A methionine on a strand of the target, a DUF7455 domain-containing protein from Actinomycetaceae, lay against the first helix of a 75-residue minibinder. All structures and binding outcomes described here were predicted by computation, and none came from an assay.

Target: MNAQTLERPVLDEPQLSAANRCDACGARAWVRATMPSGGQLYFCGHHANEHLPSLVGGGAQILDERHFMND

Starting binder: HNLEEEIRRELKEIIRITINAYINVIRDFIDKVLNGEDESIEDIIREFIKKMTNVPKLFPIMLKAFIRRVRQMLQ

Computed backbone of the complex, before any changes:
Amino acid sequence: MNAQTLERPVLDEPQLSAANRCDACGARAWVRATMPSGGQLYFCGHHANEHLPSLVGGGAQILDERHFMND
Amino acid sequence: HNLEEEIRRELKEIIRITINAYINVIRDFIDKVLNGEDESIEDIIREFIKKMTNVPKLFPIMLKAFIRRVRQMLQ
């Protein structure tokens, strides 16, 4: 009944879920990096801290959902 | 377009990101040597070594994710 279908993105809804796993360690991912070529990498909070600077420096676009870790 | 060209392009990107990360760490180090007169020499060296050690950790992570994606495309 409610028009809660996603015709427009809900900005406070997470795009990542427990199915998204960190490419470094396999823990739940809270960050996604998309390389300019389109390749995507997923990171937990720890490995995001370690590797995002290198990825951003290479032109990656970041989806950062770490703010959801503390609900 | 063929899959081999796609693979070659993705591998070149992974290599470019890795090389760029090394260059940026070196540039930051050079800047601190030339302009960081208030920073201790030991701290400058420690930070440089730490960053240089972290860069190569990303390379196998990117390769693994890339290989996994290629295998998914072939199924």

In the starting binder, helix 1 met that methionine, target M35, through E13 and I17, while R16 hydrogen-bonded to the backbone of target G58. On helix 2, L58 rested on target H51 and L55, I61 on target D23, A24 and F43, and M62 on target L41. Binder K57 and R68 formed salt bridges with target E50 and D23, respectively. Each mutant was made from the current lead, initially this design, and compared with it. Residues below are the binder's unless marked as the target's.

R9D/E13D/K64R was predicted to strengthen binding. The shorter D13 kept the glutamate's contacts with target M35, P36 and S37, including a hydrogen bond to the serine's backbone, and added a second bond to that serine. R64 reached the backbone of target D23, where lysine had found no steady partner. E10 and I14 settled against target M35 and I17 against target L55, although E10 and N20 each lost a hydrogen bond. This mutant became the current lead.

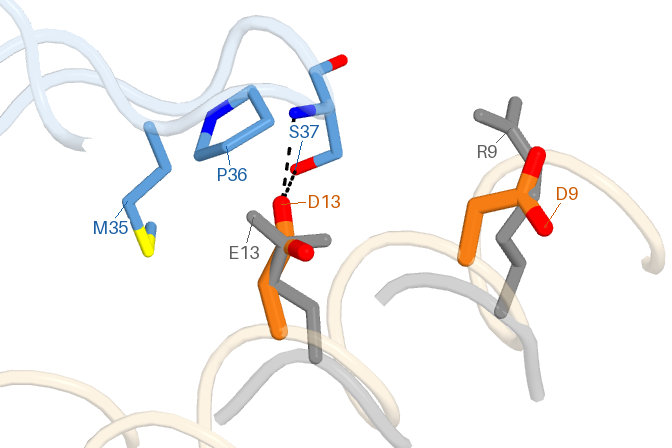
E13D and R9D beside target M35, P36 and S37, with old side chains gray, new ones orange and target residues blue. Here and below, any dashes link polar atoms that lie close in one sampled model; some don't hold up in repeat predictions, and the text doesn't count them.

With D13E/L58N, predicted binding was greatly reduced, and the binder could not be placed reliably. Glutamate at 13 had been accommodated in the starting design, so the likelier cause was L58N, which put a polar amide where leucine had covered target H51 and L55.

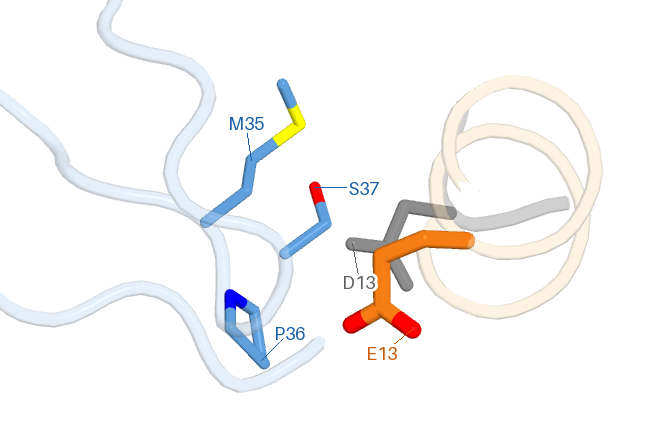
D13E beside target M35, P36 and S37.

E10N/N20M/I61N was predicted to weaken binding sharply. N10 traded contact with target M35 for a hydrogen bond to target S37, and M20 lay more fully against target G57 and G58. N61 kept target D23 but lost A24, while I14 left the target methionine and R16 lost its backbone bond. The new contacts apparently could not make up for the lost ones.

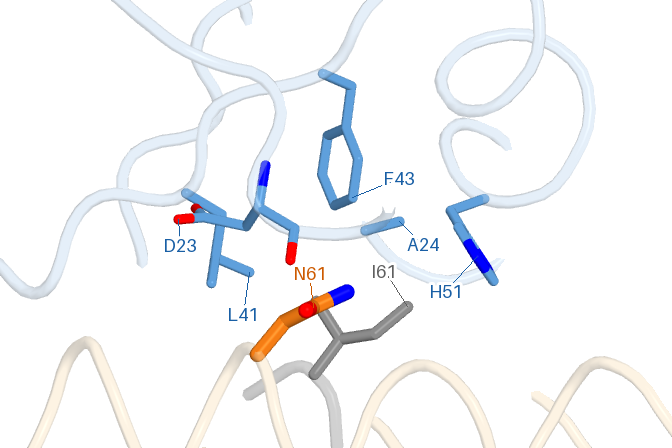
I61N among target D23, A24, L41, F43 and H51.

Predicted binding also fell steeply with D9N/I61T. N9 grazed target S37 as aspartate had, and T61 still met target D23 and A24, but the bond from R16 to target G58 disappeared. Threonine, smaller and more polar than isoleucine, may have covered its patch less well.

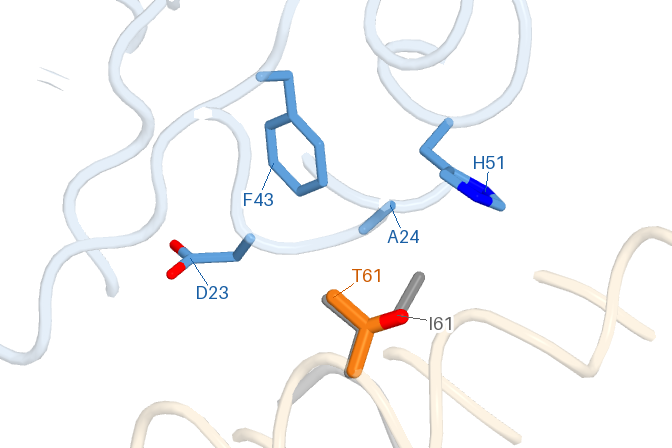
I61T near target D23, A24, F43 and H51.

E10F/I61T greatly reduced predicted binding. F10 did not keep the glutamate's contact with target M35, and T61 shifted from target A24 to F43. I14 also came off the methionine, and D13 lay less closely against target P36 and S37. A second large loss with I61T cast suspicion on that swap without isolating it.

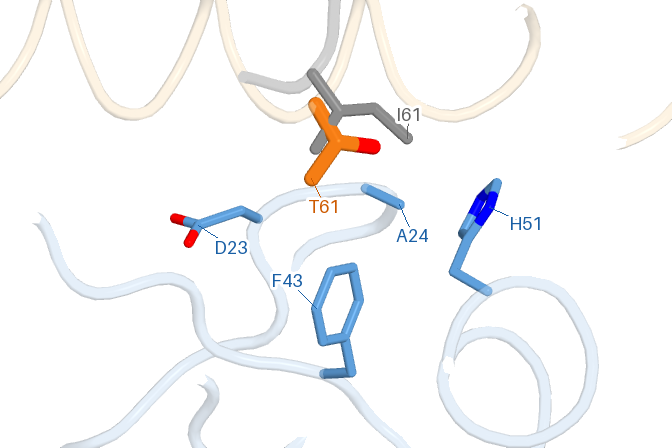
I61T with target D23, A24, F43 and H51.

For I14F/I17L/N54H, the prediction was much weaker binding. L17 and H54 retained their predecessors' partners, but F14 lost target M35, as did E10, and R16 released target G58. The aromatic ring may have been too bulky for helix 1 to seat as before.

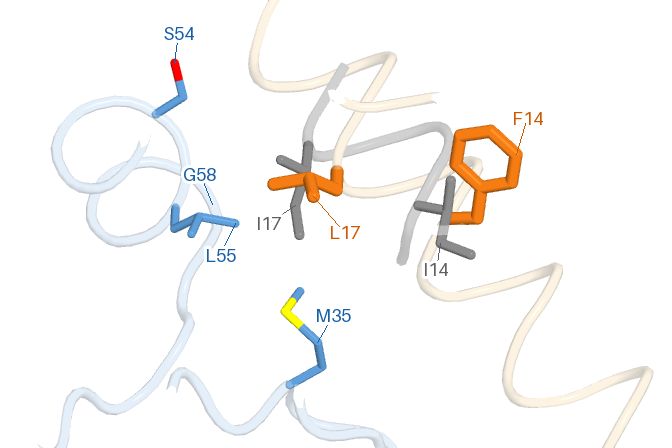
I17L and I14F near target M35, S54, L55 and G58.

L58F/I61L was predicted to weaken binding severely and yielded no dependable bound arrangement. Both positions stayed hydrophobic, which suggested that the surface spanning target H51, L55, D23 and A24 was sensitive to side-chain size and branching as well.

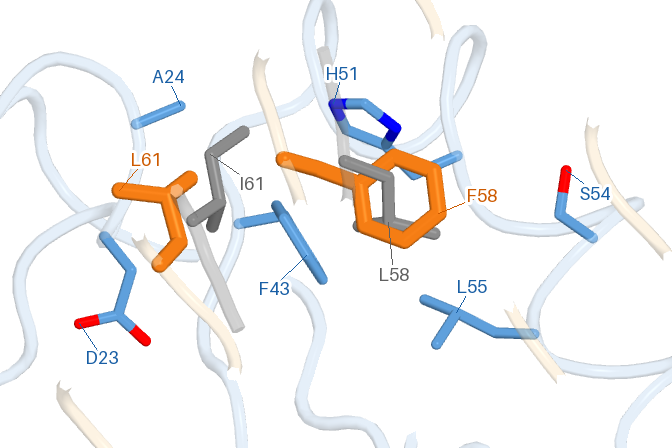
I61L and L58F with target D23, A24, F43, H51 and L55.

N54K/R68N left predicted binding essentially unchanged. K54 gave up the asparagine's contact with target E50, and N68 lost the salt bridge to target D23. Both interactions seemed dispensable, perhaps because water competes well for such polar groups. The swaps were not carried forward.

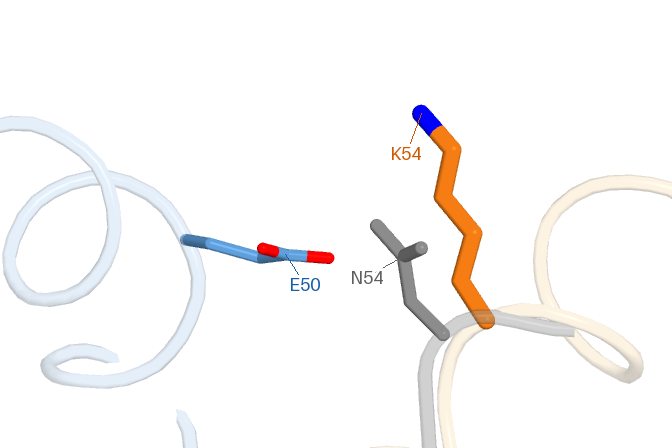
N54K beside target E50.

R16Y/I17M/I61W brought a large drop in predicted binding. With no trustworthy model of the complex, the new contacts could not be read. Tyrosine removed the arginine that had bonded to target G58, methionine altered the fit against target M35 and L55, and tryptophan added considerable bulk beside target A24. Any of these could have contributed.

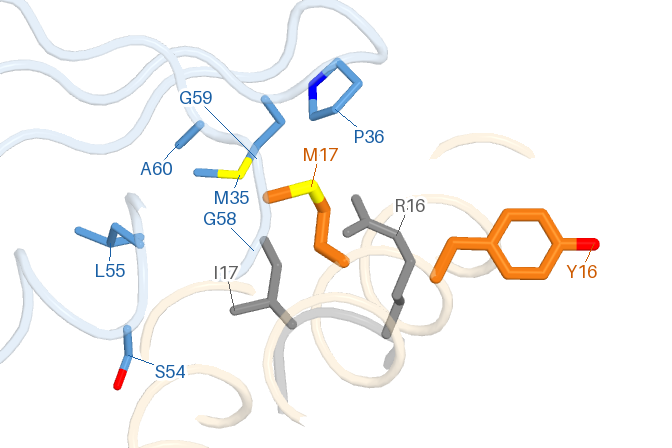
I17M and R16Y near target M35, P36, L55 and G58.

Predicted binding was far weaker for I14V/I17Q. V14 still touched target M35, while Q17 gained a hydrogen bond to the backbone of target G58 but lost target L55. R16 no longer bonded to that glycine, and E10 left the methionine. An amide was probably a poor substitute for isoleucine between two nonpolar target side chains.

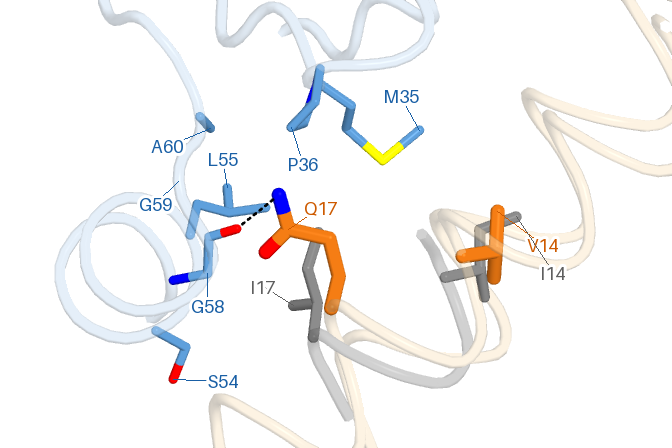
I17Q and I14V near target M35, S54, L55 and G58.

D9R/D38G made no appreciable difference to predicted binding. Position 9 only brushed target S37 with either charge, and loop position 38 stayed off the interface, although D13 lost contact with target M35. Since R9 could be restored without evident cost, the earlier gain probably came from E13D, K64R or both. The current lead was retained.

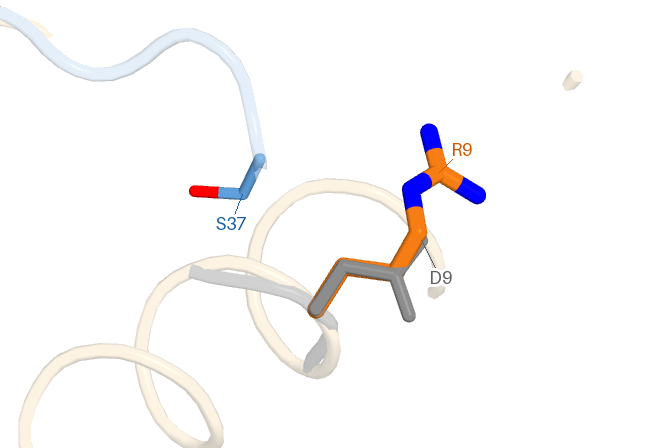
D9R beside target S37.

R16L/R69T was predicted to weaken binding greatly. The arginines had hydrogen-bonded to the backbones of target G58 and Q40, respectively, and neither replacement held a lasting contact. E10 also lost target M35. Leucine's side chain cannot donate a hydrogen bond and threonine has little reach, so either swap could explain the loss.

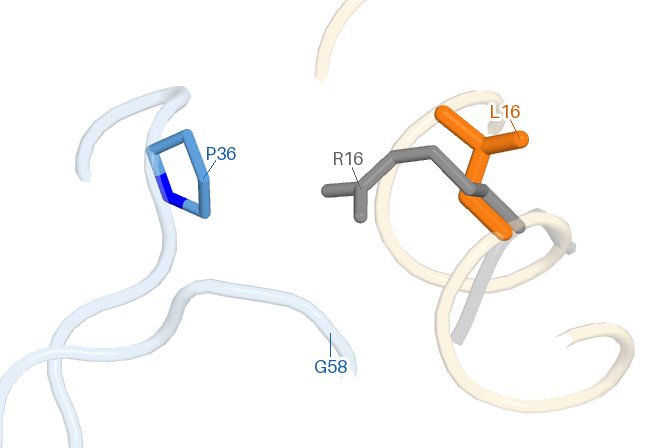
R16L near target P36 and G58.

With D13V/K57N/L58R, predicted binding dropped drastically, and no reliable placement emerged. Valine removed the carboxylate that had engaged target S37, asparagine removed the charge paired with target E50, and arginine brought a charge to the leucine's seat on target H51 and L55. Their separate costs could not be resolved.

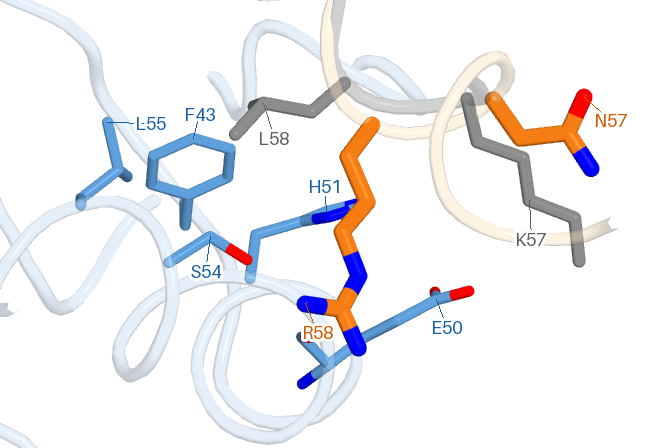
L58R and K57N, overlaid on the current lead's pose, with target F43, E50, H51, S54 and L55.

E10M/T53I/I61T strongly reduced predicted binding. M10 kept target M35, position 53 remained out of contact, and T61 added target F43 to its neighbors. N20 and A65 also gained contacts, but I14 lost target M35 and R16 its bond to target G58. As in the other I61T mutants, threonine stayed in contact yet seemed unable to stand in for isoleucine.

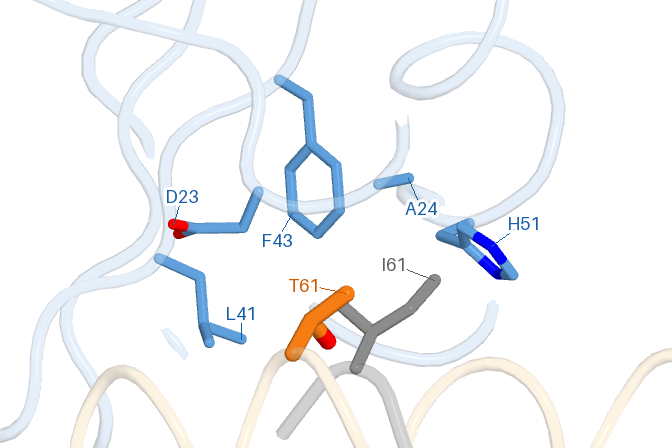
I61T among target D23, A24, L41, F43 and H51.

D9E/E10M was predicted to weaken binding. E9 remained marginal, and M10 only skimmed target S37 instead of lying on M35. Again I14 lost the target methionine and R16 its backbone bond. New contacts from I61 to target F43 and from R64 to target D23 apparently did not offset the loosening of helix 1.

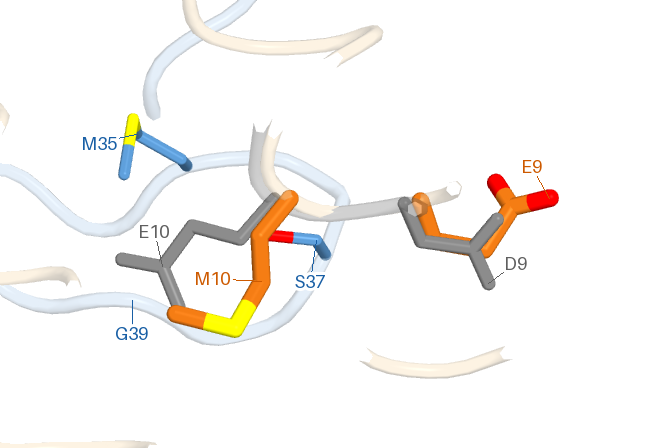
E10M and D9E near target M35, S37 and G39.

Predicted binding was reduced by I61L/R68H. L61 kept target A24 but lost D23, and H68 made no salt bridge to that aspartate. Losing the bridge had been tolerated in N54K/R68N, so the altered branching at 61 was the more plausible cause.

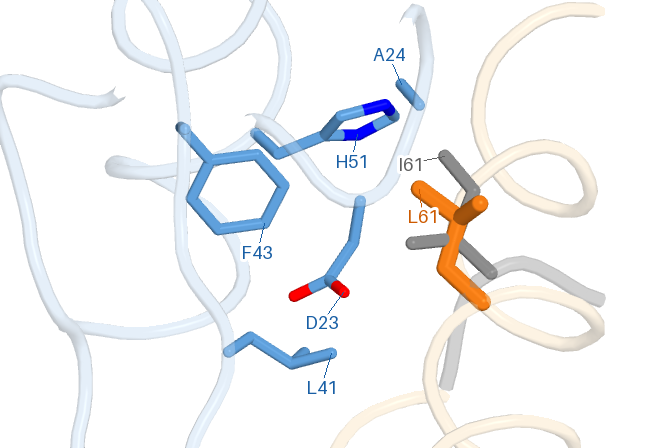
I61L among target D23, A24, L41, F43 and H51.

N20Q/V55I improved predicted binding. Q20 touched target G57 and G58 as lightly as asparagine had. I55, one carbon larger than valine, just reached target S54, and A21 came to rest against the same serine. A snugger fit there may have helped, though these small changes did not show which swap was responsible. Both were carried forward.

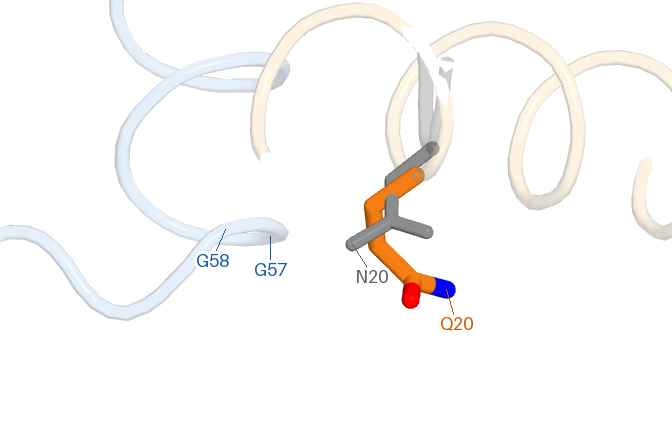
N20Q beside target G57 and G58.

The best design overall therefore carried R9D/E13D/N20Q/V55I/K64R. Its interface was modelled with confidence, and its predicted binding was much stronger than the starting design's.

Final binder: HNLEEEIRDELKDIIRITIQAYINVIRDFIDKVLNGEDESIEDIIREFIKKMTNIPKLFPIMLRAFIRRVRQMLQ

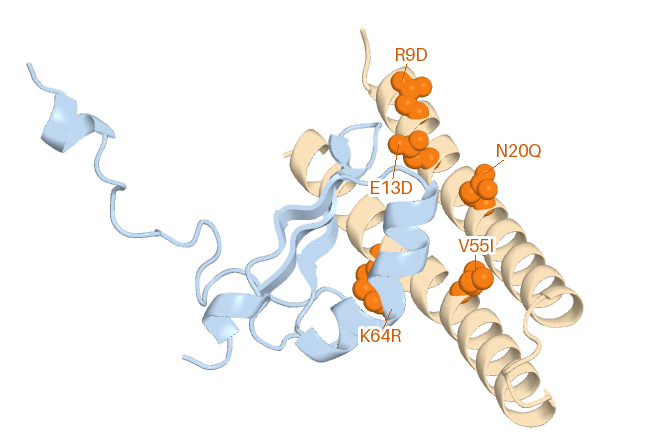
The final complex, with the target pale blue, the binder pale orange and side chains that differ from the start as orange spheres.

For this target, the predictions favored closely fitted aliphatic side chains: I14 and I17 on target M35, I17 and L58 on target L55, and I61 on target D23 and A24. M62 covered target L41 but was never varied. Around these, they favored E10 against target M35, a short acidic D13 bonded to target S37, K57 opposite target E50, and arginines at 16, 64 and 69 reaching the target backbone, with A21 and I55 near target S54. Positions 9, 38, 54 and 68 appeared more forgiving. Because swaps always came in groups, these preferences remained inferences. The predictions argued against polar or aromatic replacements in the hydrophobic patch, against even leucine at 61, and against changes that cost R16 its bond to target G58.